# Antibody Fv design against a UBC core domain-containing protein

The target was a eukaryotic UBC core domain-containing protein.

Target sequence: MLWNAVIFGPDDTPWDGGTFKLTLHFAEDYPNKPPTVRFVSRMFHPNIYADGSICLDILQNQWSPIYDAAAILTSIQSLLCDPNPNSPANSEAARLFSENKREYNRRVREIVEQSWTAD

Starting Fv, numbered sequentially along each chain: VH: EVQLQESGAELVRPGTSVKMSCKAAGYTFTFYTMGWVKQRPGHGLEWIGDIWSFKDFTNYNEKFKGKATLTADTSSSTAYMQLSSLTSEDSALYYCARSIIASPSYFDYWGQGTLVTVSA VL: DIVMTQSPASLSASVGETVTITCRASENIGNILTWYQQKQGKSPQLLVYNADDLAEGVPSRFSGSGSGTQFSLKINSLQPEDFGSYYCQHKTIFLSTFGTGTKLEIK

A model of the two together, with the target as the first chain:
Amino acid sequence: MLWNAVIFGPDDTPWDGGTFKLTLHFAEDYPNKPPTVRFVSRMFHPNIYADGSICLDILQNQWSPIYDAAAILTSIQSLLCDPNPNSPANSEAARLFSENKREYNRRVREIVEQSWTAD
Amino acid sequence: EVQLQESGAELVRPGTSVKMSCKAAGYTFTFYTMGWVKQRPGHGLEWIGDIWSFKDFTNYNEKFKGKATLTADTSSSTAYMQLSSLTSEDSALYYCARSIIASPSYFDYWGQGTLVTVSA
Amino acid sequence: DIVMTQSPASLSASVGETVTITCRASENIGNILTWYQQKQGKSPQLLVYNADDLAEGVPSRFSGSGSGTQFSLKINSLQPEDFGSYYCQHKTIFLSTFGTGTKLEIK
Repeated sequence: MLWNAVIFGPDDTPWDGGTFKLTLHFAEDYPNKPPTVRFVSRMFHPNIYADGSICLDILQNQWSPIYDAAAILTSIQSLLCDPNPNSPANSEAARLFSENKREYNRRVREIVEQSWTAD
Repeated sequence: EVQLQESGAELVRPGTSVKMSCKAAGYTFTFYTMGWVKQRPGHGLEWIGDIWSFKDFTNYNEKFKGKATLTADTSSSTAYMQLSSLTSEDSALYYCARSIIASPSYFDYWGQGTLVTVSA
Repeated sequence: DIVMTQSPASLSASVGETVTITCRASENIGNILTWYQQKQGKSPQLLVYNADDLAEGVPSRFSGSGSGTQFSLKINSLQPEDFGSYYCQHKTIFLSTFGTGTKLEIK
């Protein structure tokens, strides 16, 4: 079962104003295993791979069957606010987040703008 | 700025219950879990449990099941812990502590602690 | 159940000395190990996470190391403000266990 979802960039962050598309694929073994979650929108974030897949513990080894789609999407919004630069899926984003926050924020603002017009 | 403000000290009698609070400020309450930690002199730190307010998802240390009840009110950004059937072993300092739901391996901010004294 | 054991339980040291505190897990926990410092009368404060990552604002004289079941916190050139208690922790979204604690006292 495939869902299309949209999340909004959290308030008071560089992501604010962003509208980001994701897909959630719920396999036959859901909720015993997590869905596969992938950003369709282009992202620039320490824990989001170039192909849109997400390095997030609750989608992997800390999954619980109690998590529904809303909980998963809320967790992803939390990840946007609080990246983990020490487990990078995007080394450039992780480096900028740690070493040059001004440039990181500028890159994020470009992504936010792209979210308004890109597919 | 992140702030965790715990409720004031409690002096209570054995066999009763007490409910303490931890009011959060400076962050999106539902993006984080709230943990509770007990400290008695000579016993170090003991984890009681965690609550994620978004789904009222709770996990308890087995030792504290039936003793502690964790709740949260997202509208006031406040977490609560109730301790029941109090004994002298429950006299302790109780901390609330925040953890990031997306990176849950540590507590990044702690409250100041609530002192509970159980006295006949 | 995972048991976290710290050693020593207490130690005395002088300002300027280098000390090492250890934490042993009863089973393999990878690098999911956190250190806290608790000064007398204060709340615990995050010191190290993921075994060797310093929290923001923590002086570079602190360092963490280890993986699997054996972990260490090293404090180079002790300062007066470093005396207090130290706790290790293993934590997931489902459970948490603190180490037994180490009290570091001025000699």

All structures and binding outcomes on this page came from computation, and none was measured in an experiment.

## Trial 1: Heavy-chain K55F

The binder carrying heavy-chain K55F was predicted to underperform the current lead, which was the starting design. The change replaced a flexible, positively charged side chain in CDR-H2 with an aromatic ring. Neither design had a reliable placement on the target, so the loss could not be traced to a contact.

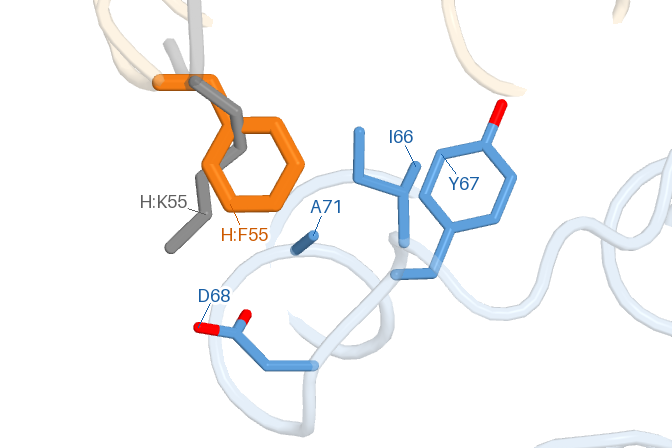
Heavy-chain K55F with target I66, Y67, D68 and A71, showing the old side chain in gray, the new one in orange and target residues in blue. Each close-up shows one of several predicted models, with close polar atoms joined by dashes; the text follows the consensus of the predictions, so the two can differ.

## Trial 2: Heavy-chain F54W

Given heavy-chain F54W, the model expected weaker binding than for the current lead. Tryptophan kept this CDR-H2 position aromatic while adding bulk and a hydrogen-bond donor. The binding geometry was uncertain with either ring, and the change was dropped.

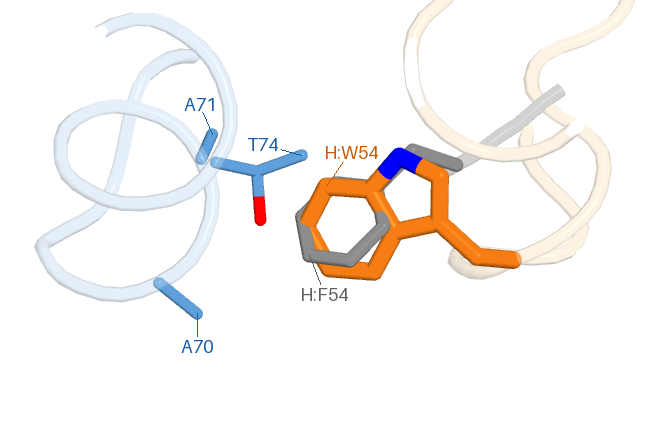
Heavy-chain F54W with target A70, A71 and T74.

## Trial 3: Heavy-chain A102I

With heavy-chain A102I, the binder was predicted to bind less well than the current lead. A methyl group in CDR-H3 became a larger, beta-branched side chain, which offers more hydrophobic surface but restricts the backbone. No dependable model of the complex showed whether either effect mattered.

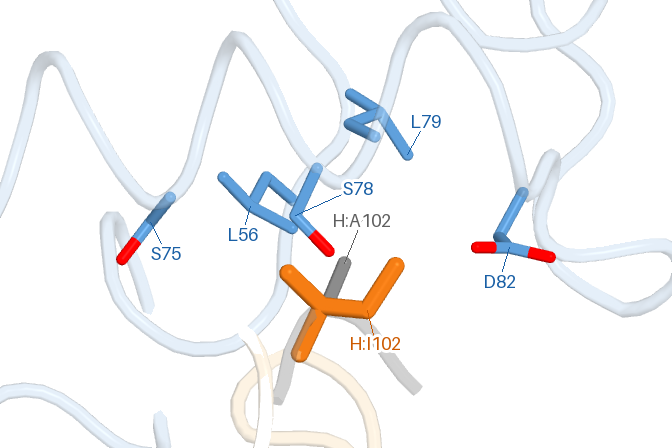
Heavy-chain A102I with target L56, S75, S78, L79 and D82.

## Trial 4: Heavy-chain F54V

The heavy-chain F54V variant fell behind the current lead in predicted binding. Valine removed the CDR-H2 ring and left a smaller hydrophobic group. The pose stayed unresolved, and shrinking this residue had helped no more than enlarging it.

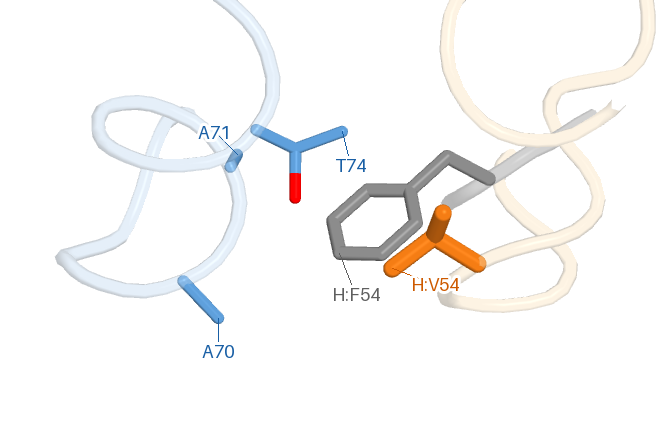
Heavy-chain F54V with target A70, A71 and T74.

## Trial 5: Heavy-chain A102L

Given heavy-chain A102L, the expected binding was diminished. Leucine added the same bulk to CDR-H3 as isoleucine without the beta branch, so branching alone seemed an unlikely reason for the earlier loss. There were still no trustworthy contacts to compare.

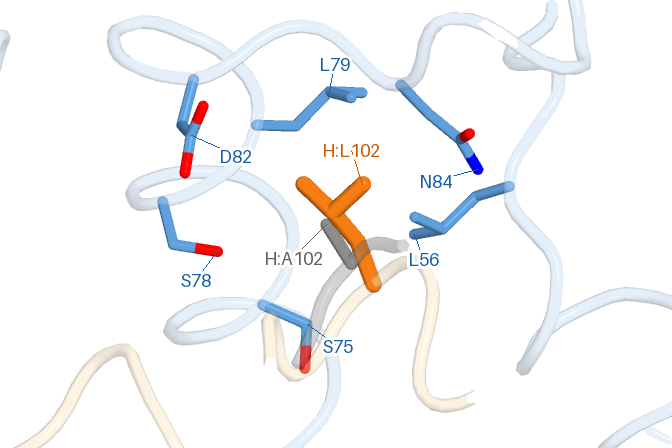
Heavy-chain A102L with target L56, S75, S78, L79, D82 and N84.

## Trial 6: Heavy-chain I101R

If given heavy-chain I101R, the binder was expected to bind worse than the current lead. The change exchanged a hydrophobic CDR-H3 residue for a long, positively charged one. Arginine can pair with an acidic residue, but the model found no convincing orientation in which to identify a partner.

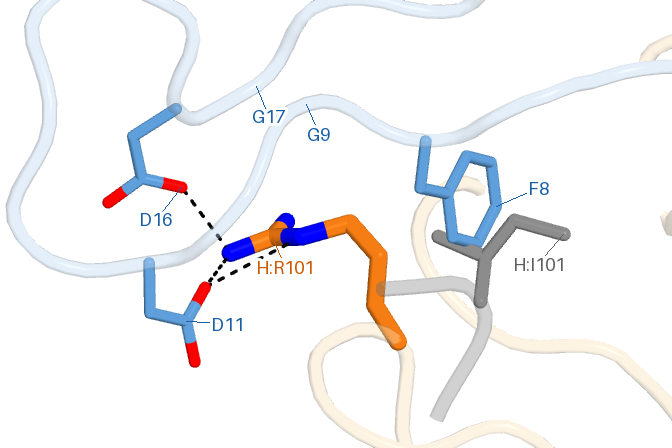
Heavy-chain I101R with target F8, G9, D11, D16 and G17, the old binder being laid onto the new pose.

## Trial 7: Heavy-chain F54Y

The binder carrying heavy-chain F54Y trailed the current lead in modelled binding. Tyrosine preserved the CDR-H2 ring and added only a hydroxyl. Both placements were too uncertain to explain why such a conservative change lost ground.

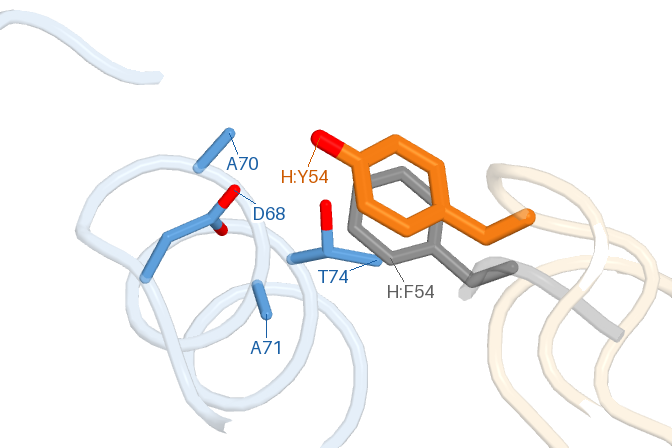
Heavy-chain F54Y with target D68, A70, A71 and T74.

## Trial 8: Heavy-chain A102G

For heavy-chain A102G, the model expected reduced binding. Glycine removed the methyl group and gave the CDR-H3 backbone more freedom. The pose remained doubtful, but alanine had now fared better than both smaller and larger residues, so excess bulk could not account for every loss here.

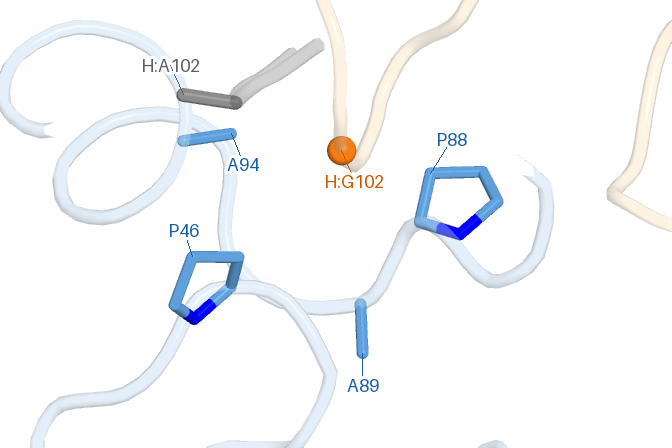
Heavy-chain A102G with target P46, P88, A89 and A94, the old binder being laid onto the new pose.

## Trial 9: Heavy-chain F31H

With heavy-chain F31H, the binder was likely to bind worse, according to the prediction. Histidine kept a flat ring in CDR-H1 but made it smaller and more polar. A loss of hydrophobic surface was a possible cause, though no settled interface was available to support that inference.

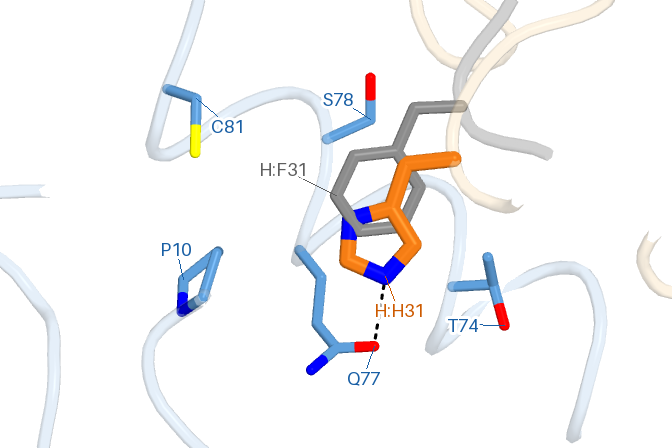
Heavy-chain F31H with target P10, T74, Q77, S78 and C81.

## Trial 10: Heavy-chain F31S

The heavy-chain F31S variant was predicted to underperform the current lead. Serine removed the CDR-H1 ring altogether. Both polar replacements had lost, which suggested a preference for a large hydrophobic residue, although the binder still lacked a credible placement. The starting design remained the current lead.

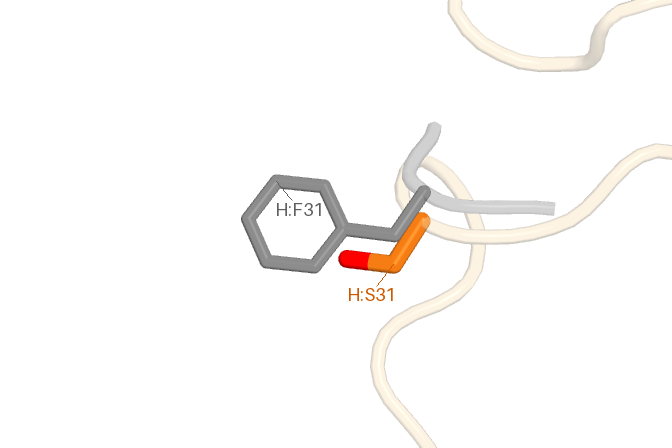
Heavy-chain F31S, with the old binder laid onto the new pose and no target residue near enough to draw.

## Trial 11: Heavy-chain F54P

Given heavy-chain F54P, the computed binding was weaker than that of the current lead. Proline removed the aromatic group and the backbone NH, and constrained CDR-H2. The unresolved complex offered no explanation, but phenylalanine had now outperformed tryptophan, valine, tyrosine and proline.

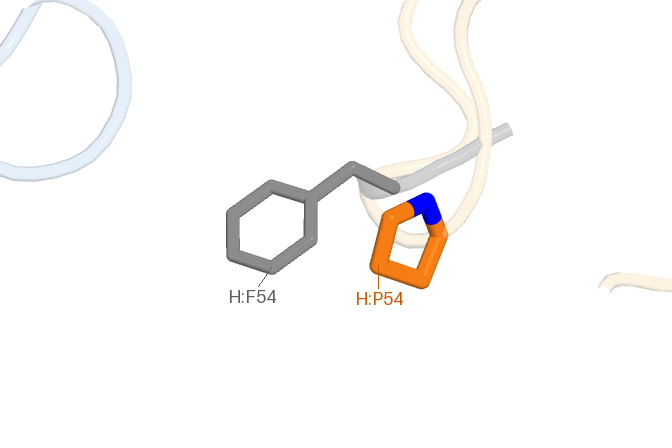
Heavy-chain F54P, with the old binder laid onto the new pose and no target residue near enough to draw.

## Trial 12: Heavy-chain I100R

With heavy-chain I100R, the binder was predicted to bind far better than the current lead. With isoleucine at this CDR-H3 position, the model had been unable to place the binder with confidence. With arginine, a defined interface appeared. Heavy-chain R100 formed a salt bridge with target D82, hydrogen-bonded to its backbone and packed against it.

Target D82 lay in a loop just past a helix. Arginine has the reach and the hydrogen-bond donors to engage both a carboxylate and a backbone carbonyl, whereas isoleucine can bond to neither. This pairing probably anchored the binder. The same substitution at heavy-chain position 101 had lost, so the location of the charge appeared to matter. The variant became the current lead.

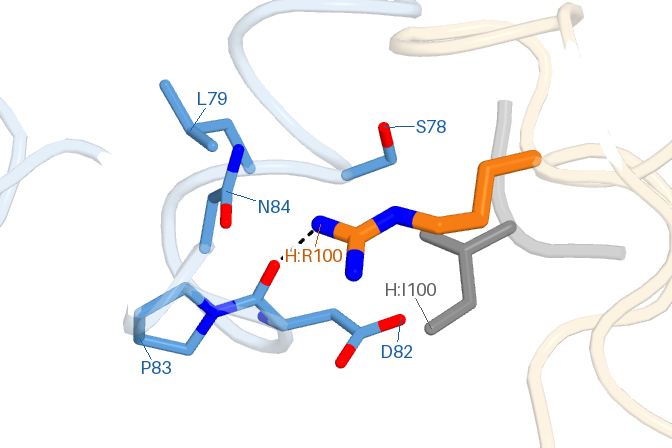
Heavy-chain I100R with target S78, L79, D82, P83 and N84.

## Trial 13: Heavy-chain F57Y

The binder carrying heavy-chain F57Y outperformed the current lead in predicted binding. This CDR-H2 residue lay against I66, in a target loop, both before and after the change. Either aromatic ring suits such a hydrophobic partner. The added hydroxyl made no identified bond, so the contacts did not explain the gain. The change was carried forward alongside heavy-chain I100R.

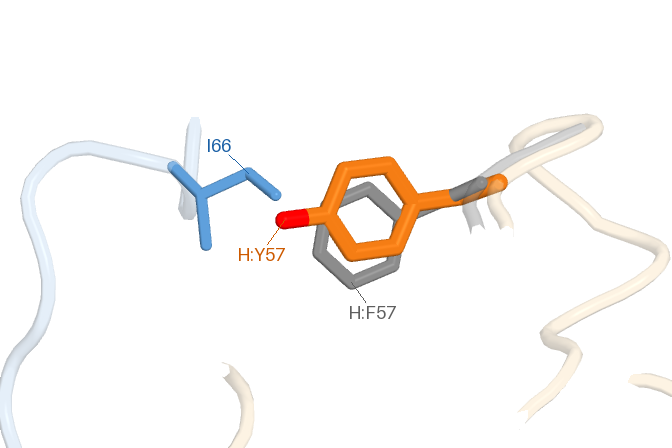
Heavy-chain F57Y with target I66.

## Trial 14: Light-chain L54S

Given light-chain L54S, the model expected essentially unaltered binding. Both leucine and serine at this CDR-L2 position hydrogen-bonded to target N86 through their own backbone, which probably explained why the side chain mattered little. Light-chain N50 gained a hydrogen bond to target D57 without a clear overall benefit. The current lead kept its leucine.

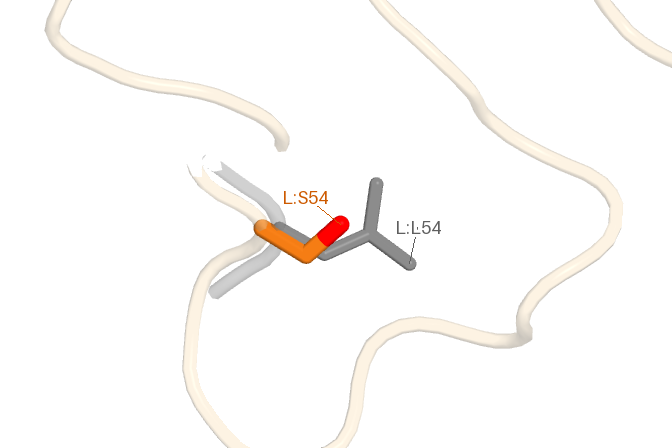
Light-chain L54S, with no target residue near enough to draw.

## Trial 15: Heavy-chain F31S

When the current lead was given heavy-chain F31S, it was predicted to bind far worse. In the current lead, this CDR-H1 phenylalanine rested on target T74, Q77, S78 and C81 along a helix, and on P10 in a loop. With serine, the model could no longer place the binder reliably.

A broad ring can cover successive helical turns, including the nonpolar parts of polar side chains, and serine is too small to do so. That packing probably helped hold the whole interface in place, consistent with the earlier losses for histidine and serine. The D82-facing arginine was evidently insufficient without it, and the change was dropped.

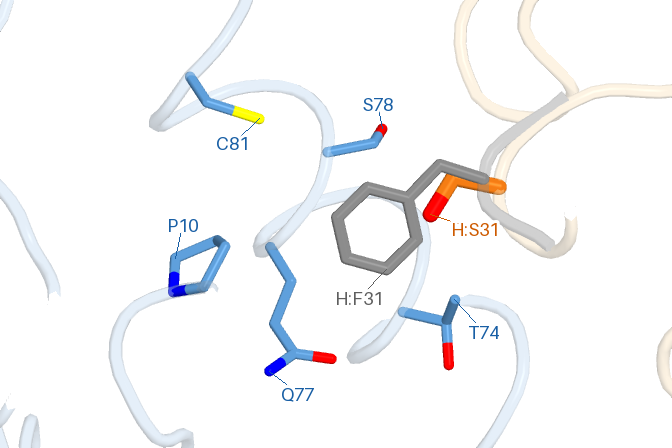
Heavy-chain F31S with target P10, T74, Q77, S78 and C81, the variant being laid onto the earlier design's pose.

## Trial 16: Light-chain F94D

The light-chain F94D variant surpassed the current lead in modelled binding. The CDR-L3 phenylalanine had packed against target I66, whereas the aspartate hydrogen-bonded to S64 in the same target loop. Elsewhere, heavy-chain W52 gained packing against target Y67, and heavy-chain S105 lost a hydrogen bond to target Q62.

A carboxylate is a good acceptor for a serine hydroxyl, and target I66 still had heavy-chain Y57 against it, so the light-chain ring may have been dispensable. Because several contacts shifted together, the gain could not be assigned to the new bond alone. The variant became the current lead.

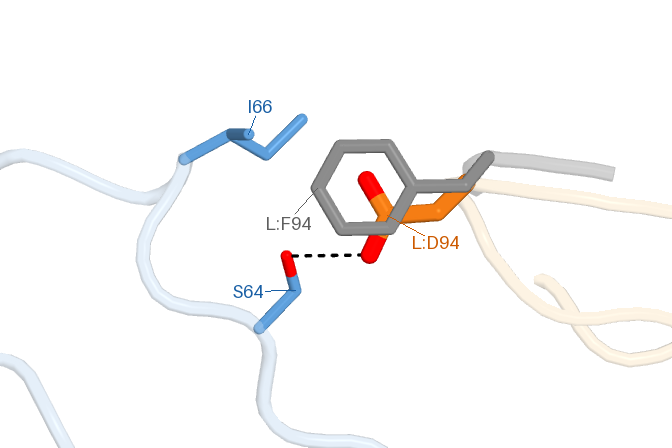
Light-chain F94D with target S64 and I66.

## Trial 17: Heavy-chain S103Y

Given heavy-chain S103Y, the expected binding was weaker than for the current lead. The CDR-H3 serine had hydrogen-bonded to target D57 and sat against it. Tyrosine bonded to the backbone of target C55 instead, and packed against target L56, D57, L79 and N84. Heavy-chain W52 lost its contact with target Y67, while heavy-chain D108 was no longer close to the like charge of target D82.

Neither the wider packing nor the apparent relief of repulsion produced a net gain. The ring may have shifted the binder, at the cost of the bond to target D57 and the packing on Y67. Serine was retained.

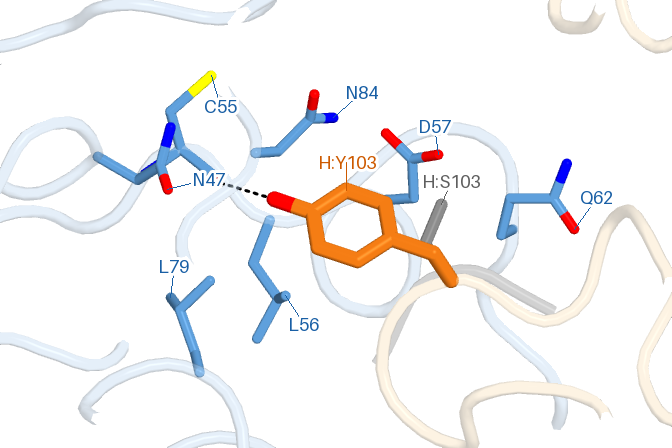
Heavy-chain S103Y with target N47, C55, L56, D57, Q62, L79 and N84.

## Final design

The best design came from trial 16 and combined heavy-chain I100R, heavy-chain F57Y and light-chain F94D. It had a confidently modelled interface and was predicted to bind far better than the starting design.

Final sequence: VH: EVQLQESGAELVRPGTSVKMSCKAAGYTFTFYTMGWVKQRPGHGLEWIGDIWSFKDYTNYNEKFKGKATLTADTSSSTAYMQLSSLTSEDSALYYCARSRIASPSYFDYWGQGTLVTVSA VL: DIVMTQSPASLSASVGETVTITCRASENIGNILTWYQQKQGKSPQLLVYNADDLAEGVPSRFSGSGSGTQFSLKINSLQPEDFGSYYCQHKTIDLSTFGTGTKLEIK

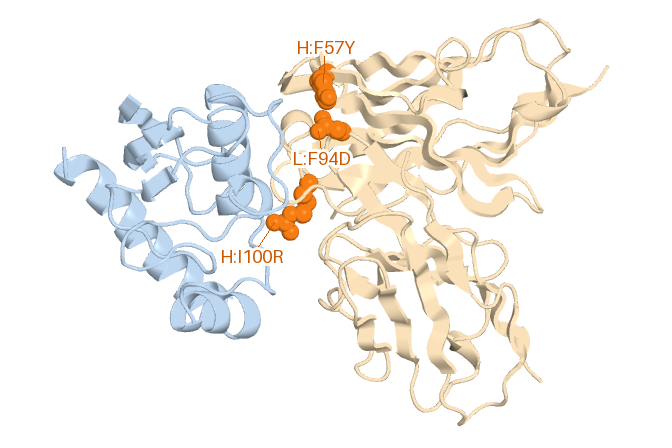
The whole final complex, with the target in pale blue, the binder in pale orange and side chains differing from the start as orange spheres.

## What the predictions favored against this target

The predictions most strongly favored an arginine at heavy-chain position 100 to engage target D82, and a large hydrophobic ring at heavy-chain position 31 to cover target P10 and the helical face from T74 to C81.

At the target's S64 to Y67 loop, they favored a mix of packing and hydrogen bonding, with heavy-chain Y57 against I66 and light-chain D94 bonded to S64. Near target D57, the small hydroxyl side chain of heavy-chain S103 was preferred to tyrosine.

In the final model, heavy-chain K55 formed a salt bridge with target D68. Heavy-chain F54 packed on target A70 and T74, heavy-chain I101 on T74 and S75, and heavy-chain A102 on S75. These residues beat every replacement tried, but only before a reliable pose existed, so their side-chain requirements were less certain. Light-chain position 54 bonded through its backbone and tolerated leucine or serine.

The predictions argued against small or polar residues at heavy-chain position 31, against arginine at heavy-chain position 101, and against adding bulk for the sake of more contacts when it displaced an existing hydrogen bond.